# Fitting a nanobody to a PAS domain-containing protein

A surface that mixes oily and charged side chains poses a double problem: a binder must cover the nonpolar groups without stranding a charge away from water or from a partner. The site considered here, on a PAS domain-containing protein from Erythrobacteraceae, presents such a mixture across a helix and neighboring strands.

Target sequence: MGDGGIDQGQLDRLFTSALEAAVARIEKDGHFFPLVFELRANGIIHNLAVLDLAPINGSEGVRERLAELLRPRAESGKIHAVAIVLHRPSEKAFCVQMRASNYSRDIEVPFSIGVEGLIRRRRRVTLGDFTAEQATNAIF

Starting nanobody: QLQLVESGGGLVQAGGSMRLSCAASGSISADVMGWHRQAPGKQRELVAAILRTLTRYDDSVKGRFTISRDNTKNTVYLQMNSLKVEDTAVYYCARKPPLESNEIYWGQGTQVTVSS

Here is the predicted structure of the unmutated complex.
């Protein structure tokens, strides 16, 4: 049993919300800037605006800058978990970084983009199999 | 623990339609739900999966099968249209939590037989 951490159902809910948002952005725009979702202490999932994170659009610096922004919120108890979604265009995948006091994994999500519709052609995302890797928890 | 009960299988003529249902004894709203099938002498294979609004299909059923869910009834459906003899199999409902489970929870299966 977790020792005061978030339960698995809440982690699952946060992950699936972040995943749906990333897919929607890919289908609409073909790309996205890093997405950040917070599970707040009151159970509400909140999406931080991309513009609030614009100064951290460096490659490897993105992870460190997000941790610097989120760590105080985690330490103060305002948030119980986060999901950070990063687009990896060269690998046709995105990564969902899940962090809570009792959970720290990076979920690799491969995807492909098809085009649907004969008249109004639209992007449609198909997801591949997820793989997970343990990751250093720089936030909680 | 959480139980999965399939229904809706049976005999149908090629070209026909059939809907399978899978009722769960508890909430499935955050789980990966799916249908697998096993034909005689073959291994069980994924047919379709759904996670919230996101769906995935085996290529052999794309455009003919539709997976859907009703979270208020904890039920997942598989609508099968334009059925082929090759679709004959036992169809199993499957449940997998998305992040941590190495376990897939299976139903008992329902036979679908497509006659020519």
């Amino acid at each position: 049993m977790g020792d005061g951490g978030i339960d698995q159902g809440q982690l699952d809910r946060l992950f699936t919300s972040a995943l749906e948002a990333a897919v929607a952005r890919i289908e609409k725009d073909g790309h996205f800037f890093p997405l950040v979702f917070e599970l707040r202490a009151n159970g509400i999932i909140h999406n931080l605006a991309v513009l609030d994170l614009a100064p951290i659009n460096g490659s490897e610096g993105v992870r460190e800058r997000l941790a610097e922004l989120l760590r105080p919120r985690a330490e103060s108890g305002k948030i119980h978990a986060v999901a950070i979604v990063l687009h990896r265009p060269s690998e046709k995948a995105f990564c969902v970084q899940m962090r809570a006091s009792n959970y720290s994994r990076d979920i690799e999500v491969p995807f492909s983009i098809g085009v649907e519709g004969l008249i109004r052609r639209r992007r449609r995302v198909t997801l591949g199999d997820f793989t997970a890797e343990q990751a250093t928890n720089a936030i909680f | 623990q959480l139980q999965l009960v399939e229904s809706g299988g049976g005999l149908v003529q090629a070209g026909g339609s059939m809907r399978l249902s899978c009722a769960a004894s508890g909430s499935i709203s955050a789980d990966v739900m799916g249908w697998h099938r096993q034909a005689p002498g073959k291994q069980r294979e994924l047919v379709a999966a759904i996670l919230r609004t996101l769906t995935r299909y085996d290529d052999s059923v794309k455009g003919r099968f539709t997976i859907s869910r009703d979270n208020t009834k904890n039920t997942v459906y598989l609508q099968m249209n334009s059925l082929k003899v090759e679709d004959t199999a036992v169809y199993y409902c499957a449940r997998k939590p998305p992040l941590e489970s190495n376990e897939i929870y299976w139903g008992q299966g329902t036979q679908v037989t497509v006659s020519s």

Residues are numbered sequentially along each chain, not by an antibody convention. All structures and effects on binding come from computational prediction, and none is measured.

At the start, the nanobody's three binding loops, CDR1, CDR2 and CDR3, all reach the target helix that includes D12, T16 and E20. Each variant is made from and compared with the working design, the best sequence so far.

## L51G

Binder L51, in CDR2, rests against target T16 and F130, and the replacement by glycine removes its side chain. Predicted affinity decreases sharply. No reliable bound arrangement emerges, so new contacts cannot be assigned. Lost nonpolar contact and a more flexible loop are both plausible causes. L51 stays.

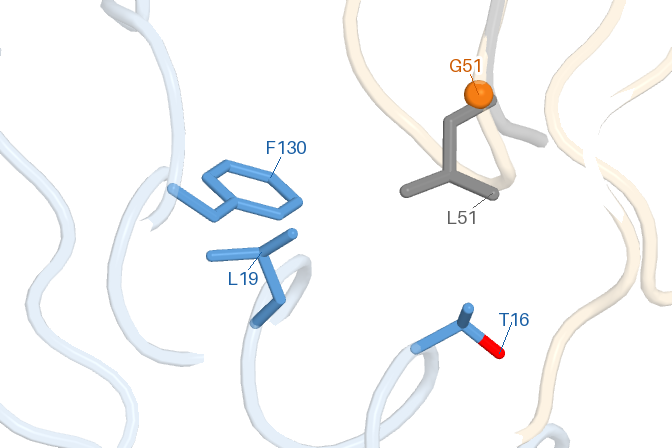
L51G is laid onto the earlier design's pose, with the old side chain gray, the new residue orange, and target T16, L19 and F130 blue. The close-ups each come from a single predicted structure, whose polar contacts are dashed; the discussion ignores those that don't recur across predictions.

## P97N

In CDR3, binder P97 only grazes target D12. With asparagine in its place, the variant is predicted to bind much more tightly and becomes the working design.

N97 forms a hydrogen bond to D12, which proline cannot donate. Elsewhere, binder K96 gains a hydrogen bond to the backbone of target F130, binder P98 settles against F130, and binder L51 trades target T16 for L19. Binder D31 no longer lies near the like charge of D12, while binder R52 loses its hydrogen bond to target S17. The gain probably reflects both the new polar pairing and this wider adjustment.

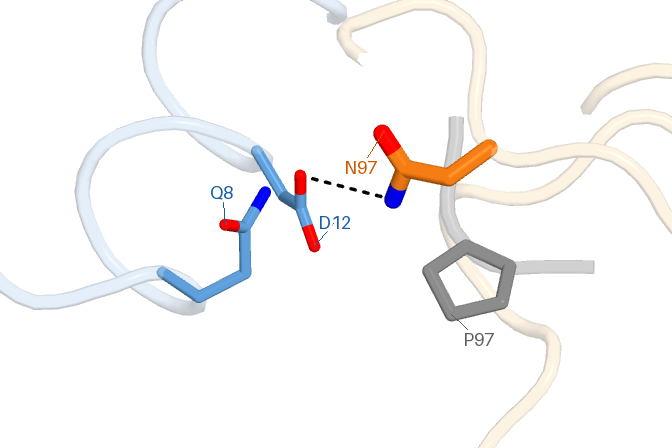
P97N is shown with target Q8 and D12.

## A30K

Binder A30, in CDR1, lies against target D12 and is replaced by lysine. The result is a large decrease in predicted affinity, so alanine is retained. K30 still touches D12 but forms no salt bridge with it, and binder L54 gains contact with target L19. These contacts do not explain the loss, but they show that neighboring opposite charges need not pair.

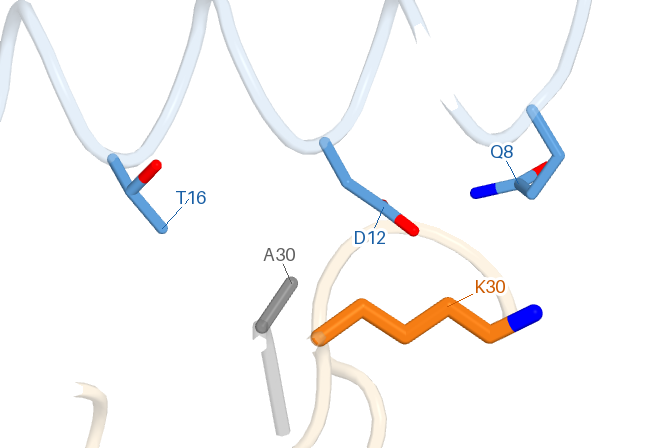
A30K appears beside target Q8, D12 and T16.

## E100L

Leucine replaces binder E100, a CDR3 residue in marginal contact with target R105. Predicted affinity is essentially unchanged, and the working design keeps glutamate. L100 rests against target Q8. The similar showing of an acid and a hydrocarbon suggests that little depends on this side chain's charge.

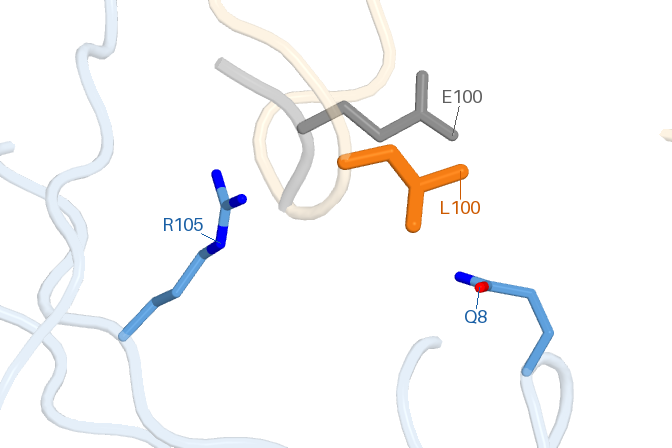
E100L is drawn with target Q8 and R105.

## L99E

Binder L99, in CDR3, sits among target L11, F15, Y103 and I107, while its backbone forms hydrogen bonds to Y103 and R105. The glutamate variant is predicted to bind far more weakly and is set aside. It has no dependable placement on the target. The likely difficulty is the cost of stripping water from a carboxylate to put it among largely nonpolar side chains.

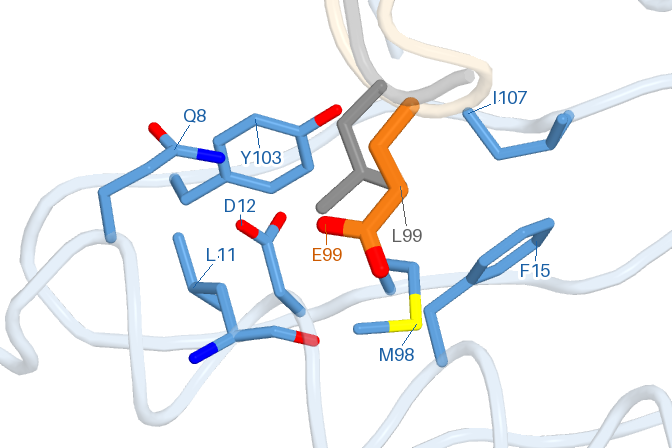
L99E is laid onto the earlier design's pose, among target residues including L11, F15, Y103 and I107.

## R52F

Binder R52, in CDR2, lies along target T16 and E20 and forms a salt bridge with the latter. When phenylalanine takes its place, predicted affinity falls steeply, and the complex is too uncertain to describe. An aromatic ring offers bulk but no positive charge, so the loss of a partner for E20 is a reasonable explanation. Arginine remains.

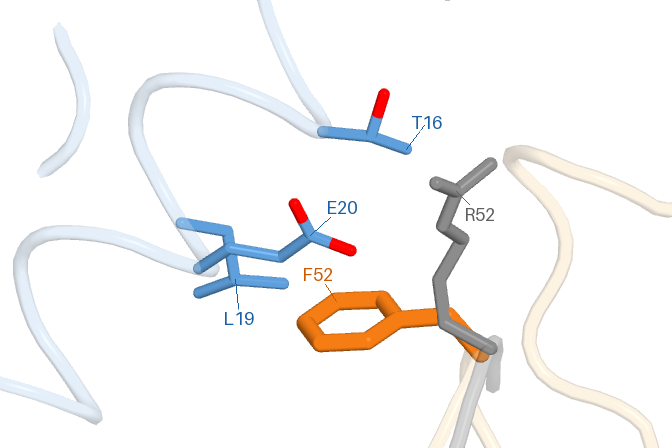
R52F is shown near target T16, L19 and E20.

## P98M

The ring of binder P98, in CDR3, contacts target F15 and F130. Replacing it with methionine greatly decreases predicted affinity, and proline is kept. The variant finds no convincing bound position. Both residues are nonpolar, which suggests that shape or flexibility matters at this position.

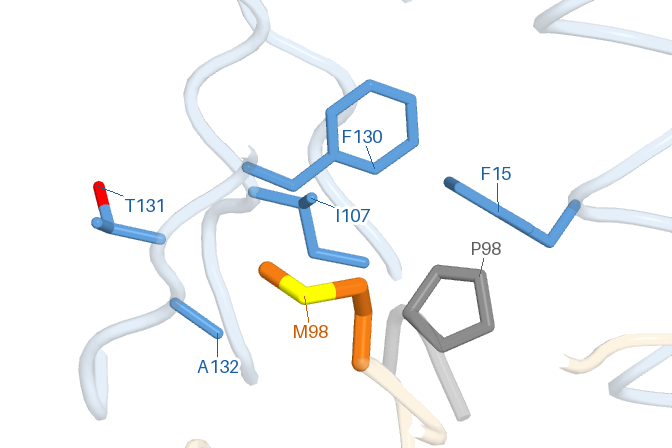
P98M appears with target F15, I107, F130, T131 and A132.

## L99V

Valine shortens binder L99 by one carbon where it meets target L11, F15, Y103 and I107. Predicted affinity increases, and L99V joins P97N in the working design.

V99 gives up I107 but keeps the other three contacts and the backbone hydrogen bonds to target Y103 and R105. No added contact accounts for the gain. One possibility is that valine, compact and branched next to the backbone, fills the nonpolar patch with less strain or less loss of motion.

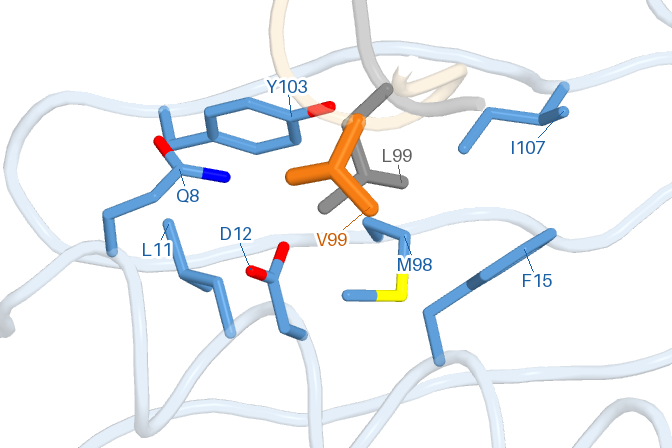
L99V is drawn among target residues including L11, F15, Y103 and I107.

## V99Y

Binder V99, in contact with target L11, F15 and Y103, is changed to tyrosine. This variant is predicted to bind much more weakly, so valine stays. No trustworthy arrangement is available to inspect, but the phenol ring is probably too large for the space. Taken with the glutamate result, this points to a preference for a small, nonpolar side chain.

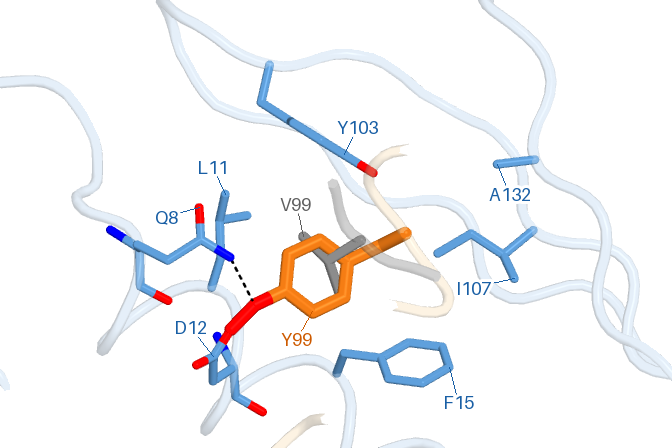
V99Y is shown with target neighbors including L11, F15, Y103 and I107.

## R52E

Glutamate reverses the charge of binder R52, which touches target T16 and pairs with E20. Predicted affinity drops by a wide margin, and the replacement is discarded.

E52 still touches both target residues, but now holds a negative charge close to E20. The nanobody shifts, and binder V99 loses contact with target L11. Since neither a neutral ring nor an acid substitutes for arginine, the salt bridge appears to be the important feature.

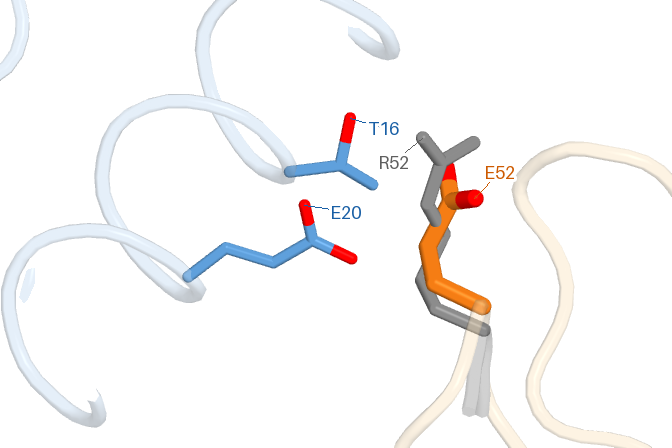
R52E appears beside target T16 and E20.

## N102Q

Binder N102, in CDR3, forms a hydrogen bond to the backbone of target A132. Glutamine carries the same amide one methylene farther out. A large decrease in predicted affinity follows, with no well-defined complex, and asparagine is retained. Hydrogen bonds depend on distance and direction, so the longer, more flexible side chain may present its amide poorly.

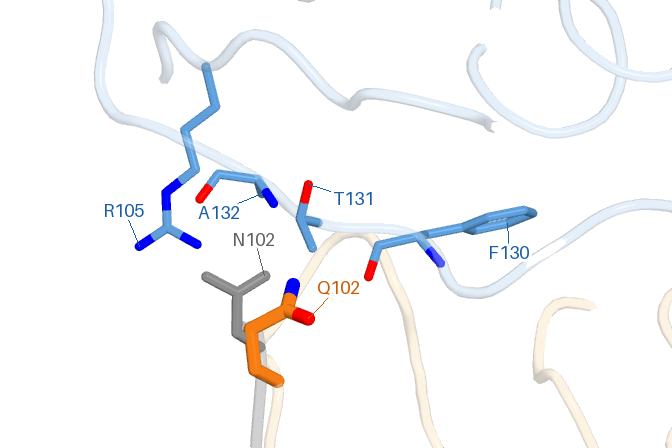
N102Q is drawn with target R105, F130, T131 and A132.

## T55I

In CDR2, binder T55 just brushes target T126. Changing it to isoleucine leaves predicted affinity about where it was, and the working design is unaltered. I55 makes no consistent contact with the target, which probably explains why exchanging a hydroxyl for hydrocarbon matters so little.

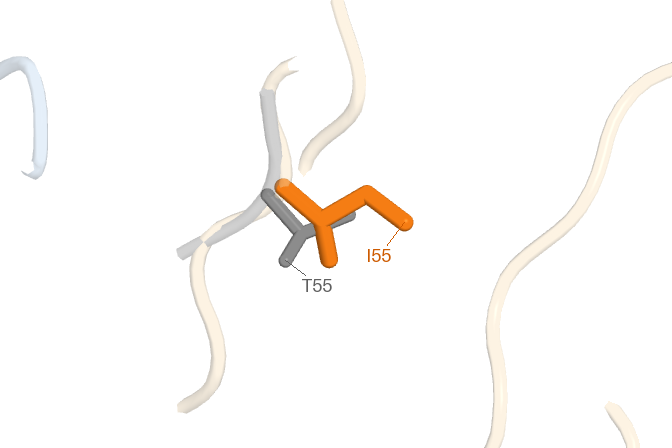
T55I is shown with no target residue close enough to be drawn.

## N97T

Threonine replaces binder N97, the hydrogen-bond partner of target D12. The variant is predicted to bind far more weakly and cannot be placed on the target with any certainty. Threonine can also donate a hydrogen bond, but its shorter, branched side chain may fail to reach D12 or may favor another loop shape. N97 stays.

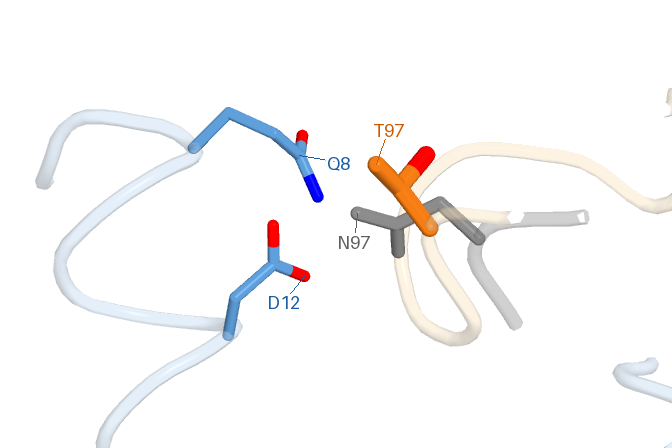
N97T appears with target Q8 and D12.

## L51Y

Binder L51, which now contacts target L19 and F130, is replaced by tyrosine. The variant is predicted to bind more tightly, and L51Y is carried forward with P97N and L99V.

Y51 keeps both contacts, adds target F15 and forms a hydrogen bond to target T16. Binder R52 loses its close packing against target E20, though the salt bridge persists. Tyrosine seems to suit this mixed surface by offering a ring to the nonpolar residues and a hydroxyl to the threonine. Glycine offers neither.

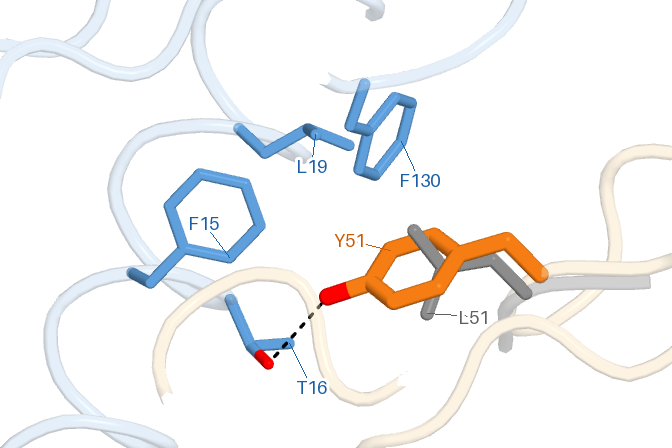
L51Y is drawn with target F15, T16, L19 and F130.

## P98M in the presence of Y51

Binder P98 still touches target F15 and F130, now shared with binder Y51, when methionine is introduced in this setting. Predicted affinity decreases greatly, and proline remains.

This time the contacts can be read. The methionine reaches target I107, F130, T131 and A132, and its backbone forms a hydrogen bond to target R105. However, neither it nor Y51 touches F15. The new contacts along the strands apparently fail to make up for poorer packing on the helix.

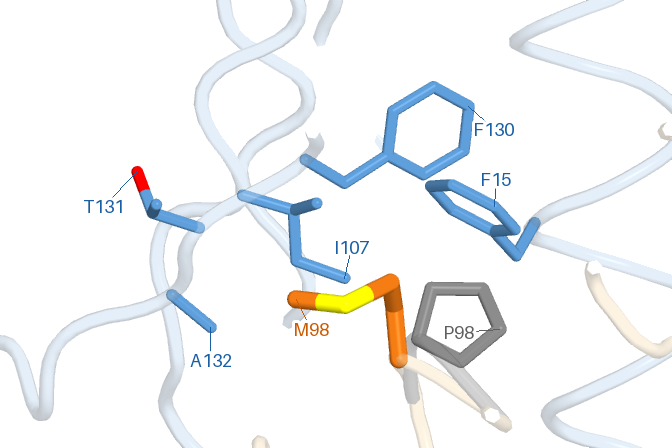
P98M is shown among target F15, I107, F130, T131 and A132.

## N102Y

Tyrosine takes the place of binder N102, which bonds to the backbone of target A132. Predicted affinity decreases, and the replacement is not adopted.

Y102 preserves that hydrogen bond and lies against target R105 and A132. Binder V99 also gains contact with target I107, and binder E100 with target Q8. The added contacts leave the loss unexplained, although both larger residues tried here fare worse than asparagine.

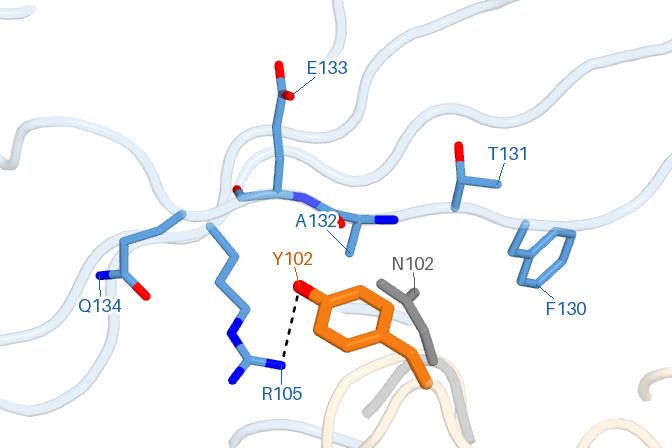
N102Y appears with target R105 and the stretch from F130 to Q134.

## P98I

Binder P98, set against target F15 and F130, is changed to isoleucine. The variant is predicted to bind about as tightly as the working design, which keeps proline.

I98 holds both aromatic contacts, adds target I107, T131 and A132, and forms a backbone hydrogen bond to target R105. Methionine makes the same additions but loses F15, so the comparison suggests that keeping F15 matters more than extending along the strands.

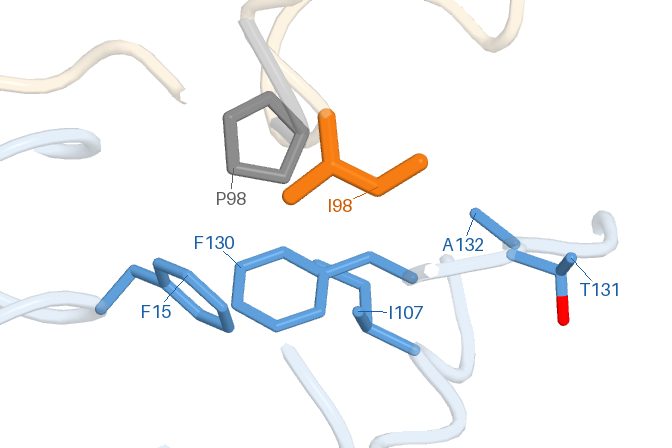
P98I is drawn with target F15, I107, F130, T131 and A132.

## P98L

Leucine, an isomer of isoleucine, replaces binder P98 beside target F15 and F130. Predicted affinity decreases sharply, so proline stays.

L98 touches only F130, and binder Y51 loses its own contact with that residue. As with methionine, the predicted loss accompanies separation of position 98 from F15. Proline's ring and isoleucine's branch both put bulk close to the backbone, which may be what lets them meet both aromatic rings.

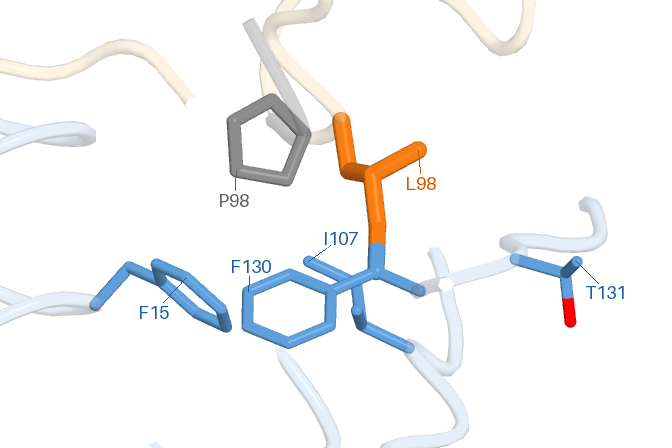
P98L is shown with target F15, I107, F130 and T131.

## L51Y, P97N and L99V together

The best design overall carries these three replacements. It is predicted to bind much more tightly than the starting nanobody, and its interface is modelled with confidence.

Final nanobody: QLQLVESGGGLVQAGGSMRLSCAASGSISADVMGWHRQAPGKQRELVAAIYRTLTRYDDSVKGRFTISRDNTKNTVYLQMNSLKVEDTAVYYCARKNPVESNEIYWGQGTQVTVSS

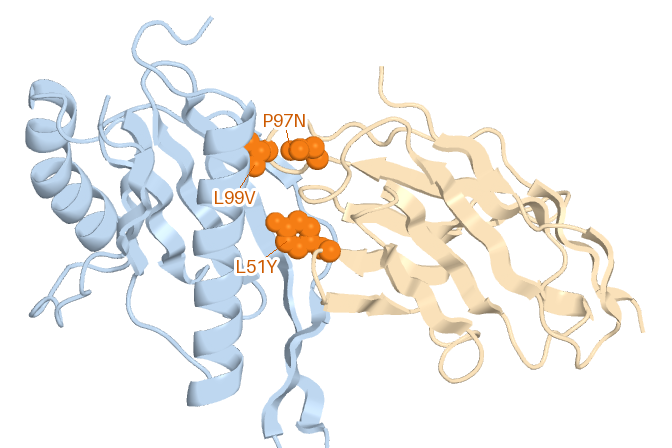
The whole final complex shows the target in pale blue and the binder in pale orange, with the side chains from L51Y, P97N and L99V as orange spheres.

## What this target wants from a binder

The predictions favor a closely fitted nonpolar center around target F15 and F130. At binder position 51, tyrosine covers both rings and target L19 while bonding to T16. Position 98 does best with proline or isoleucine, which also touch both rings. Position 99 favors a compact aliphatic side chain, valine over leucine, against target L11, F15 and Y103.

Around this center, the predictions favor specific polar partners: binder N97 for target D12, binder R52 for target E20, and binder N102 for the backbone of target A132. Binder R56 pairs with target D129, and binder K96 bonds to the F130 backbone, although no variant tests either. Binder positions 55 and 100 each tolerate the one nonpolar replacement tried, without benefit.

The binder changes predicted to weaken binding, and so best avoided, are glycine at 51, an acid or a large ring at 99, methionine or leucine at 98, loss of the positive charge at 52, and lysine at 30. Even the mild-looking N97T and N102Q are predicted to be costly, so side-chain length and shape deserve as much attention here as chemical class.